The target is the ribosome hibernation promoting factor from Verrucomicrobiaceae, or possibly a single domain of it. The site comprises several beta strands and their adjoining loops, and the binder is a helical miniprotein of 88 residues.

Target sequence: MQLHLSPRNLKLTAAIHQYAAEKVLHLEDLAEEIMAAHVVLINDEAARAQKKFTVKAHLAVPGPDIHAQESGEDLYAALDKVTAKLARQLRKRHTALIDKKRQKKQRLKEAAKKRGA

Starting binder: MSELERFFEEYDRLLSSERFEDPRYRRALARRFRERKEELYRLAEREGYEGSFEFLASLAELPDEEMVRFLRRIWRKFYEYLMRRLRQ

Here is the predicted structure of the unmutated complex.
């Protein structure tokens, strides 16, 4: 998976980069095909302390995109929240994929019975 | 070949060009990507395709250089997926 980190009004230190990369790249354990990820890290100087940092993420995956946004007073906490949201969406999509495959298999099985196989 | 297939084949050619090393070429490519975003959505809706277009739209907010360099870096896998889906 290719990852792009876009800082806004903050310095993208090696520590931030490594933390964000580890959290996001581990999402590949939950999906068959994540093609790319774009993560925006925002320091909003005008916001209250509880929303000082905002993290926005988009994942390019098979089917509709997966995205999430979270804010917090701590950038690392906001990253954790975003990746948790993405993980939940990836698990949900995986379950839906399994259900669709099961339903298709059942329809093919029923069609075979109808033809007297 | 569908209009959406032609759209992505054009981008494959543009992103693979040796002219990519020219800053004027990169700037024109970034402008082209932003201008054709709505065309991409229209083609996808008409052809019944649901893909990673919100991700691509998020890239349009990047500075020109970051956008086109990232697009080039991810393009092979992204293009192969898109063409596989369109041919089903």
């Amino acid at each position: 998976m290719q990852l792009h980190l876009s800082p806004r009004n903050l310095k993208l230190t090696a520590a931030i980069h490594q933390y964000a990369a580890e959290k996001v790249l581990h999402l590949e354990d939950l999906a068959e095909e994540i093609m790319a990820a774009h993560v925006v890290l925002i320091n909003d100087e005008a916001a209250r302390a509880q929303k000082k940092f905002t993290v926005k993420a988009h994942l390019a995956v098979p089917g509709p995109d997966i995205h999430a946004q979270e804010s917090g007073e701590d950038l690392y906490a906001a990253l954790d929240k975003v990746t948790a949201k993405l993980a939940r969406q990836l698990r949900k999509r995986h379950t839906a994929l399994i259900d669709k495959k099961r339903q298709k298999k059942q329809r093919l099985k029923e069609a075979a019975k109808k033809r007297g196989a | 070949m569908s209009e959406l297939e032609r759209f992505f084949e054009e981008y494959d050619r543009l992103l693979s060009s040796e002219r990519f090393e020219d800053p004027r070429y990169r700037r024109a490519l970034a402008r082209r990507f932003r201008e054709r975003k709505e065309e991409l959505y229209r083609l996808a809706e008409r052809e019944g395709y649901e893909g990673s277009f919100e991700f691509l739209a998020s890239l349009a907010e990047l500075p020109d250089e970051e956008m086109v360099r990232f697009l080039r870096r991810i393009w092979r896998k992204f293009y192969e997926y898109l063409m596989r889906r369109l041919r089903q």

None of these binders was made or tested, and all structures and binding effects are predictions.

In the starting model, binder helix 3 laid Phe55 against target Ala36, Ala37, His38, His58 and Ala60, while its first residues hydrogen bonded to the target loop running from Val61 to Asp65. Binder helix 4 covered target Gln2 to His4 with Phe70, met target Met35 with Lys77, Phe78 and Tyr81, and paired Arg84 with target Glu33. Each design was built on and compared with the baseline, meaning the best design up to that point.

## Design 1: Glu50 and Phe70

Glu50 to His, in a binder loop, together with Phe70 to Gln in helix 4, ranked far worse than the start. Glu50 had only grazed target Gly63 and Pro64, whereas Phe70 had rested on Gln2, Leu3 and His4. The variant could not be placed reliably. Losing an aromatic cover for that strand is a plausible cause, although the substitutions were not separated.

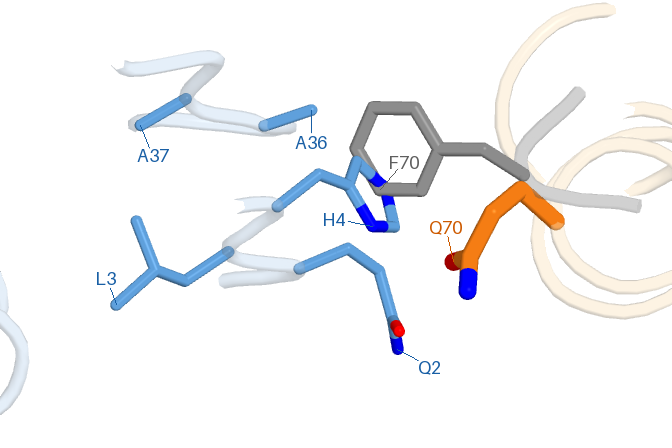
Binder Phe70 to Gln near target Gln2, Leu3 and His4, with the old side chain gray, the new one orange and target residues blue. The close-ups each come from a single predicted structure, whose polar contacts are dashed; the text counts only contacts that most of the models share.

## Design 2: Phe53 and Ser58

Phe53 to His and Ser58 to Thr, both in helix 3, scored below the baseline. Threonine preserved the serine's hydrogen bond to target His38 and its contact with target His58. The backbone at position 53, however, lost its hydrogen bond to target Asp65, suggesting that the start of the helix was less well seated.

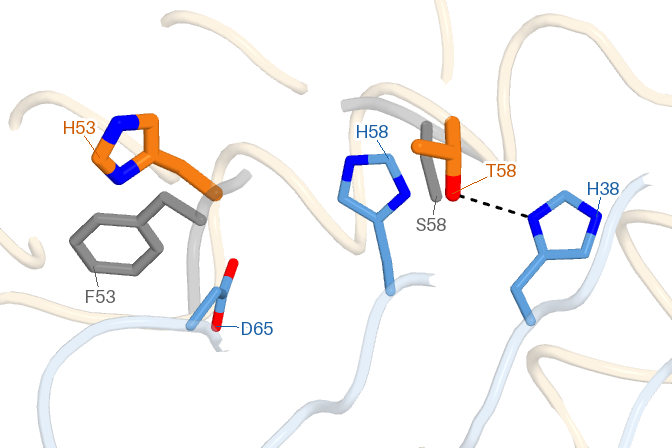
Binder Ser58 to Thr and Phe53 to His, with target His38, His58 and Asp65.

## Design 3: Glu54 and Glu66

For Glu54 to Asn in helix 3 with Glu66 to His in helix 4, the predicted effect was negative. Asparagine removed a negative charge beside target Asp65 and kept the backbone bond to it, but gave up a hydrogen bond to target His67. Position 66 still touched target His4. Binder Ser52 lost its bonds to target Val61 and Asp65, and new contacts between binder Arg85 and target Gly63 apparently did not compensate.

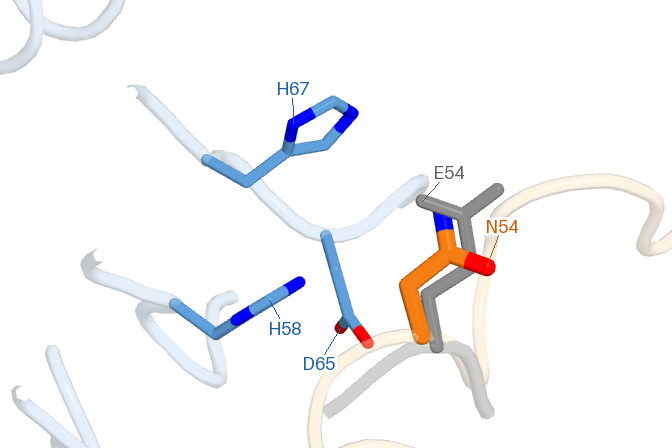
Binder Glu54 to Asn beside target His58, Asp65 and His67.

## Design 4: Glu50 and Ser58

Glu50 to Tyr with Ser58 to Arg was expected to enhance affinity, and the pair entered the baseline. Tyr50, like the glutamate, only brushed the target loop. Arg58 lay against target His58 without the serine's bond to His38.

Elsewhere, binder Ser52 gained a backbone-to-backbone bond with target Gly63, Phe55 reached target Leu59, and Glu66 hydrogen bonded to target His4, while Ser52 and Glu54 lost bonds to target Asp65. The benefit may have come from this wider adjustment, and neither substitution can be credited alone.

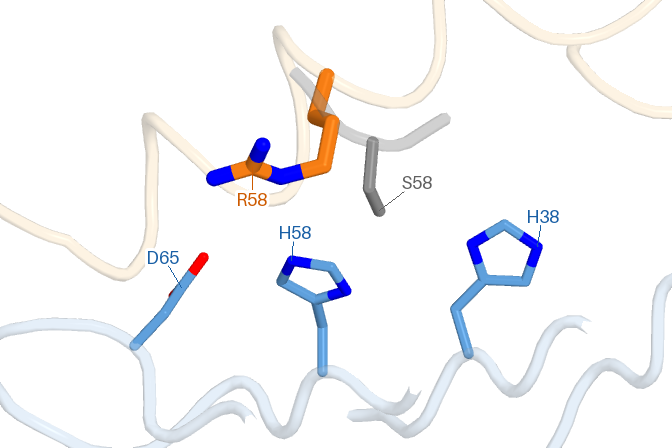
Binder Ser58 to Arg with target His38, His58 and Asp65.

## Design 5: Ser52 and Phe70

Ser52 to Thr in helix 3, combined with Phe70 to Gln, was predicted to be severely damaging. Ser52 had bonded to the target backbone at Val61 and Gly63, and Phe70 had leaned on target His4. No dependable binding arrangement emerged. Both designs containing Gln70 behaved this way, which casts suspicion on the glutamine without clearing the threonine.

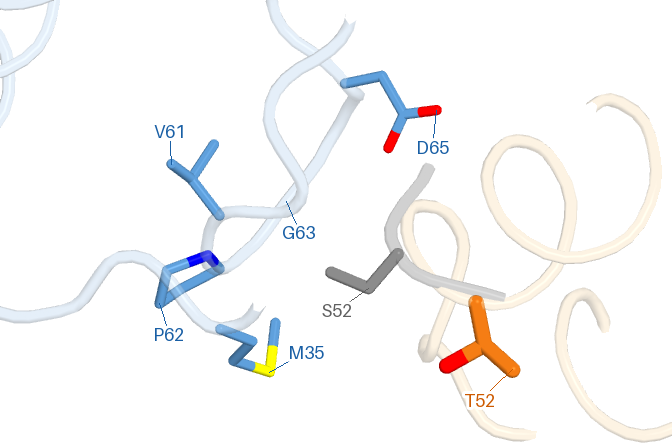
Binder Ser52 to Thr, laid onto the earlier design's pose, near target Val61, Pro62 and Gly63.

## Design 6: Arg58

The single substitution Arg58 to Tyr scored far below the baseline. Arginine had rested against target His58, and with tyrosine the binder's placement became uncertain. A rigid, bulky ring may fit poorly where a small serine or flexible arginine was accommodated, though there was no reliable structure to confirm this.

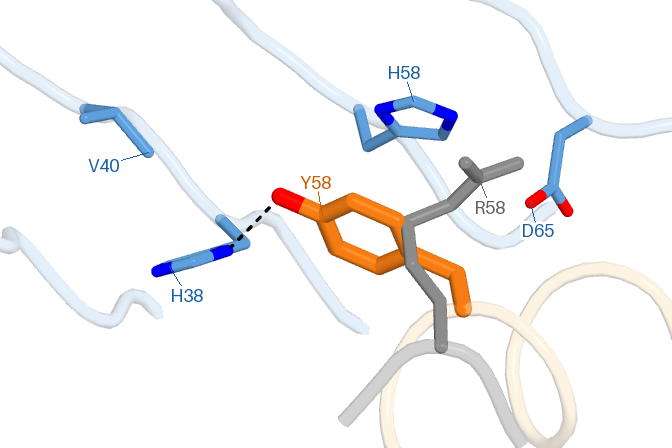
Binder Arg58 to Tyr with target His38, Val40, His58 and Asp65.

## Design 7: Phe55 and Phe70

Phe55 to Met in helix 3 and Phe70 to Met in helix 4 together ranked far worse. Phe55 had covered target Ala36 to His38 and His58 to Ala60, while Phe70 had covered target His4. The variant yielded no trustworthy complex. Methionine is hydrophobic but flexible and lacks a flat face, so at least one of these positions probably depends on the ring's shape.

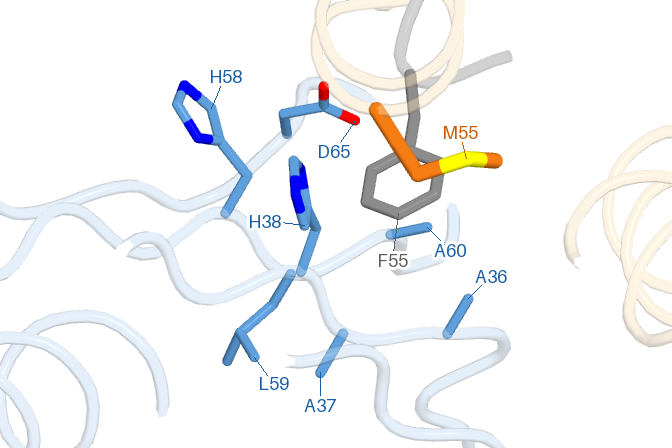
Binder Phe55 to Met, laid onto the earlier design's pose, among target Ala36 to His38, His58 to Ala60, and Asp65.

## Design 8: Glu54 and Met83

Glu54 to Ser, with Met83 to Leu in helix 4, was predicted to be advantageous, and both were carried forward. Glu54 had held a negative charge close to target Asp65, which the neutral serine only skimmed. Position 83 made no steady target contact in either form. Binder Phe70 gained contact with target His38, while Lys77 lost a salt bridge to target Glu33. Relief of repulsion may have helped, but design 3 showed that removing this charge did not guarantee a gain.

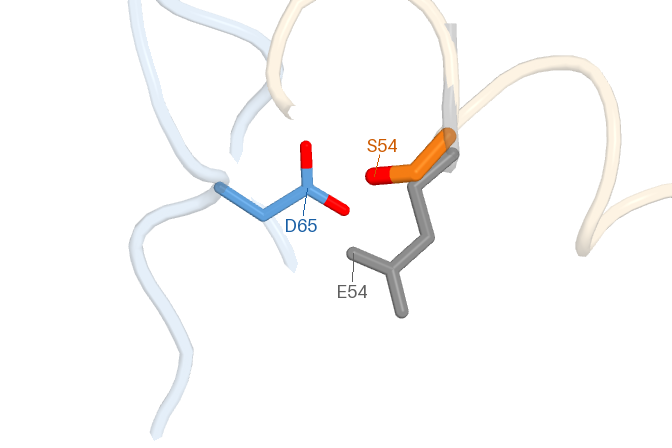
Binder Glu54 to Ser next to target Asp65.

## Design 9: Arg58 and Leu86

Arg58 to Ser, with Leu86 to Arg near the end of helix 4, was predicted to be tolerated, with no real gain, so the baseline stayed. Serine scarcely reached target His58, and position 86 remained off the interface. Binder Ser54 gained a bond to target Asp65, and Phe70 and Arg73 met target Gln2, perhaps offsetting contacts lost by Ser52 and Phe55. Arg58 thus appeared dispensable in this setting.

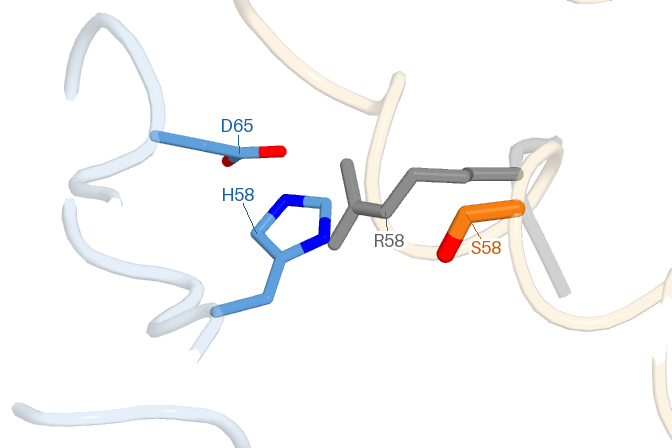
Binder Arg58 to Ser beside target His58 and Asp65.

## Design 10: Ser52 and Tyr81

Ser52 to Glu, with Tyr81 to Leu in helix 4, was expected to reduce affinity sharply. Glu52 lay against target Pro62 but lacked the serine's hydrogen bonds to the Gly63 backbone. Leu81 retained the tyrosine's contact with target Met35 but no longer reached Pro62. The binder shifted, and its Phe55, Glu66 and Phe78 also lost contacts. Both substitutions altered the hold on the same target loop, which may explain the movement.

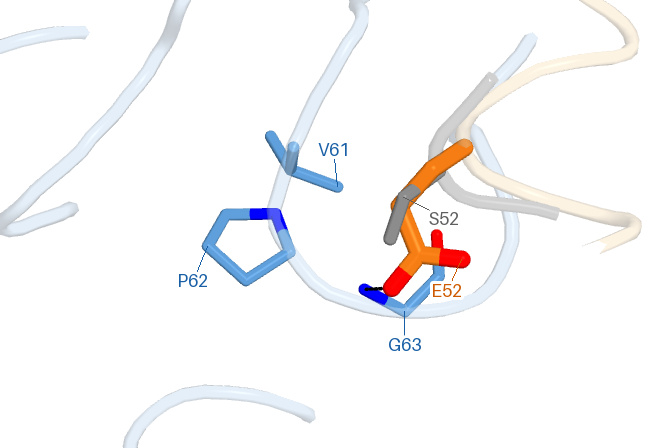
Binder Ser52 to Glu with target Val61, Pro62 and Gly63.

## Design 11: Ala57

Ala57 to Val, in helix 3, scored above the baseline and was kept. Neither residue made steady contact with the target, and the only new interaction was a hydrogen bond from binder Ser54 to target Asp65. The larger side chain may have adjusted how the helix sat within the binder, but the contacts give no direct explanation.

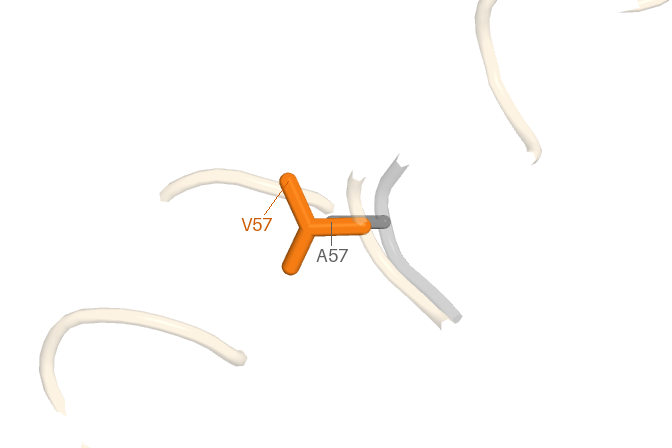
Binder Ala57 to Val, with no target residue close enough to be drawn.

## Design 12: Ser52 and Arg69

For Ser52 to Thr with Arg69 to Glu in helix 4, the predicted effect was strongly negative. Ser52 had hydrogen bonded to the backbone of target Gly63, while Arg69 had no lasting target contact. The variant's position on the target was unresolved. Threonine adds a methyl group near the loop and glutamate reverses a charge, but the contacts do not show whether either was responsible.

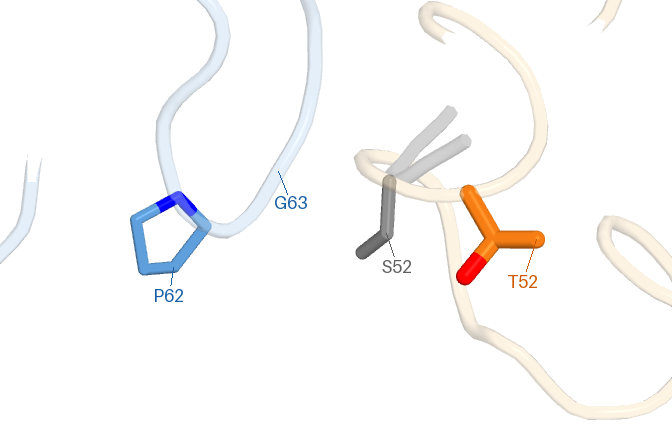
Binder Ser52 to Thr, laid onto the earlier design's pose, beside target Pro62 and Gly63.

## Design 13: Leu59

Binder Leu59 to Met, in helix 3, ranked about level with the baseline and was not adopted. Methionine settled against target His38, which leucine had hardly reached. Binder Leu62 and Phe70 lost their contacts with that histidine, while Phe70 and Arg73 gained contact with target Gln2. Packing seems to have been redistributed with no net benefit.

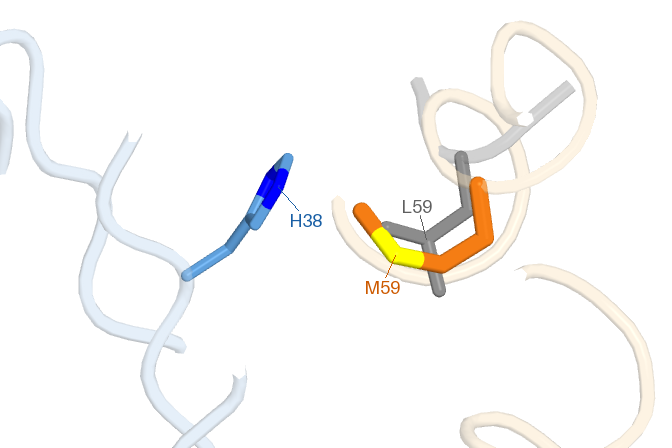
Binder Leu59 to Met next to target His38.

## Design 14: Tyr41 and Ser52

Tyr41 to Arg in helix 2, together with Ser52 to Thr, scored about the same as the baseline, which was retained. Position 41 had no steady target contact before or after. Thr52 bonded to the target backbone at both Val61 and Gly63, while binder Ser54 and Phe55 lost their bonds to target Asp65. Threonine could therefore supply the hydroxyl here, and a simple lack of room does not explain designs 5 and 12.

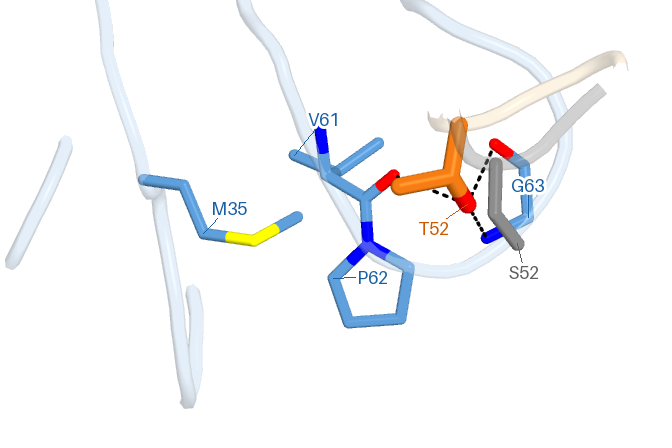
Binder Ser52 to Thr with target Met35, Val61, Pro62 and Gly63.

## Design 15: Asp12 and Arg69

Asp12 to Glu in helix 1, with Arg69 to Glu, had an essentially neutral predicted effect, and neither was kept. These positions did not steadily engage the target in either form. Each substitution from design 12 had now been tolerated with another partner, so that earlier result may reflect the particular combination or uncertainty in the prediction.

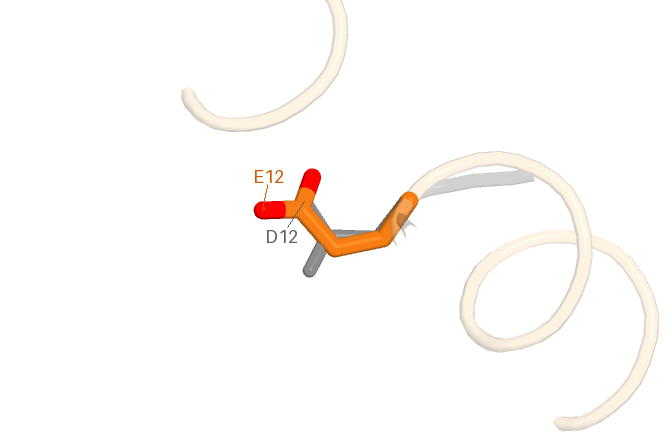
Binder Asp12 to Glu, too far from the target for any of its residues to be drawn.

## Design 16: Arg58 and Ile74

Arg58 to Glu, with Ile74 to Leu in helix 4, ranked far worse. Glu58 formed a hydrogen bond to target His58, and Leu74 kept the isoleucine's contact with target Gln2 but lost Ala36. Binder Phe55 lost packing against target Leu59 and Asp65, and Glu66 lost its salt bridge to target Arg8, although Lys77 regained one with target Glu33. An added acid near target Asp65, poorer hydrophobic fit, or both could be responsible.

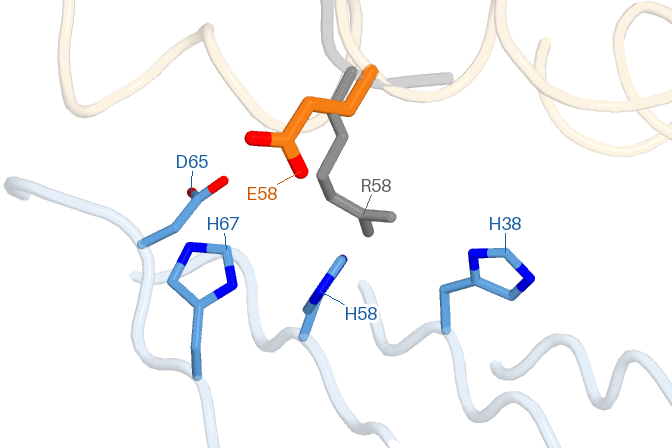
Binder Arg58 to Glu among target His38, His58, Asp65 and His67.

## Design 17: Ser54 and Arg73

Ser54 to His, with Arg73 to Thr in helix 4, was predicted to be highly damaging. Histidine lost the serine's hydrogen bond to target Asp65. Arg73 had bonded to target Gln2 and the backbone of Leu3, whereas the much shorter threonine only grazed Gln2. Losing polar anchors on both helices probably explains the drop, though their shares cannot be separated.

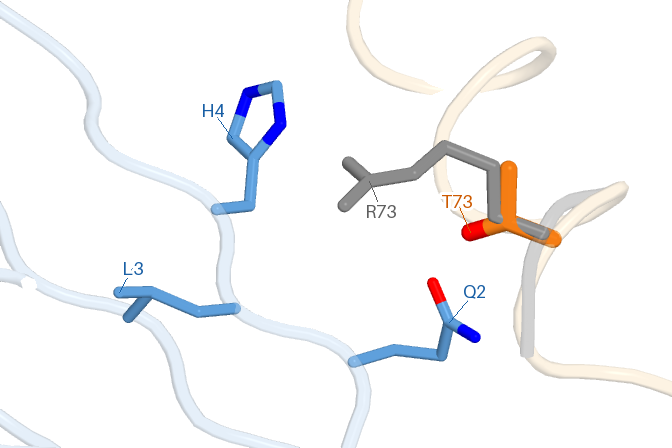
Binder Arg73 to Thr beside target Gln2, Leu3 and His4.

## The resulting binder

Design 11 was the best overall, ranking far better than the start with a confidently predicted interface. It carried Glu50 to Tyr, Glu54 to Ser, Ala57 to Val, Ser58 to Arg and Met83 to Leu.

Final binder: MSELERFFEEYDRLLSSERFEDPRYRRALARRFRERKEELYRLAEREGYYGSFSFLVRLAELPDEEMVRFLRRIWRKFYEYLLRRLRQ

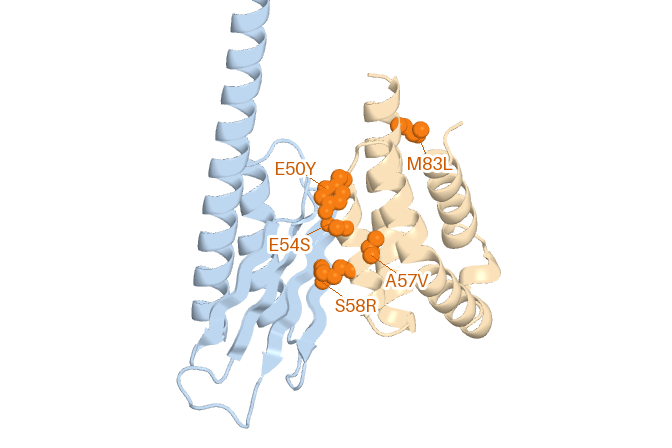
The whole final complex, with the target pale blue, the binder pale orange and side chains that differ from the start shown as orange spheres.

## What the target favors

The predictions favored aromatic faces over the target's strands: binder Phe55 on the patch of alanines and histidines around target His38 and Ala60, and Phe70 on target His4 and His38. Binder Ile74, Phe78 and Tyr81 extended this packing across target Met35, Ala36 and Pro62. Every design replacing Phe55, Phe70, Ile74 or Tyr81 fared far worse, although each contained two substitutions.

Around that core, the predictions favored a small hydroxyl side chain at binder position 52 for the target's Gly63 backbone, with serine more dependable than threonine, and a small neutral serine at 54 beside target Asp65. Long charged side chains tied down the edges of the best model, with binder Glu66 reaching target His4, Ser6 and Arg8, Arg73 reaching target Gln2 and Leu3, and Arg84 reaching target Glu33. Binder Val57 was favored despite lacking steady target contact, and position 58 accepted arginine or serine.

The clearest choice to avoid was tyrosine at binder position 58. On the weaker evidence of paired substitutions, the predictions also disfavored glutamate at 52 or 58, histidine at 54, glutamine at 70 and shortening Arg73 to threonine.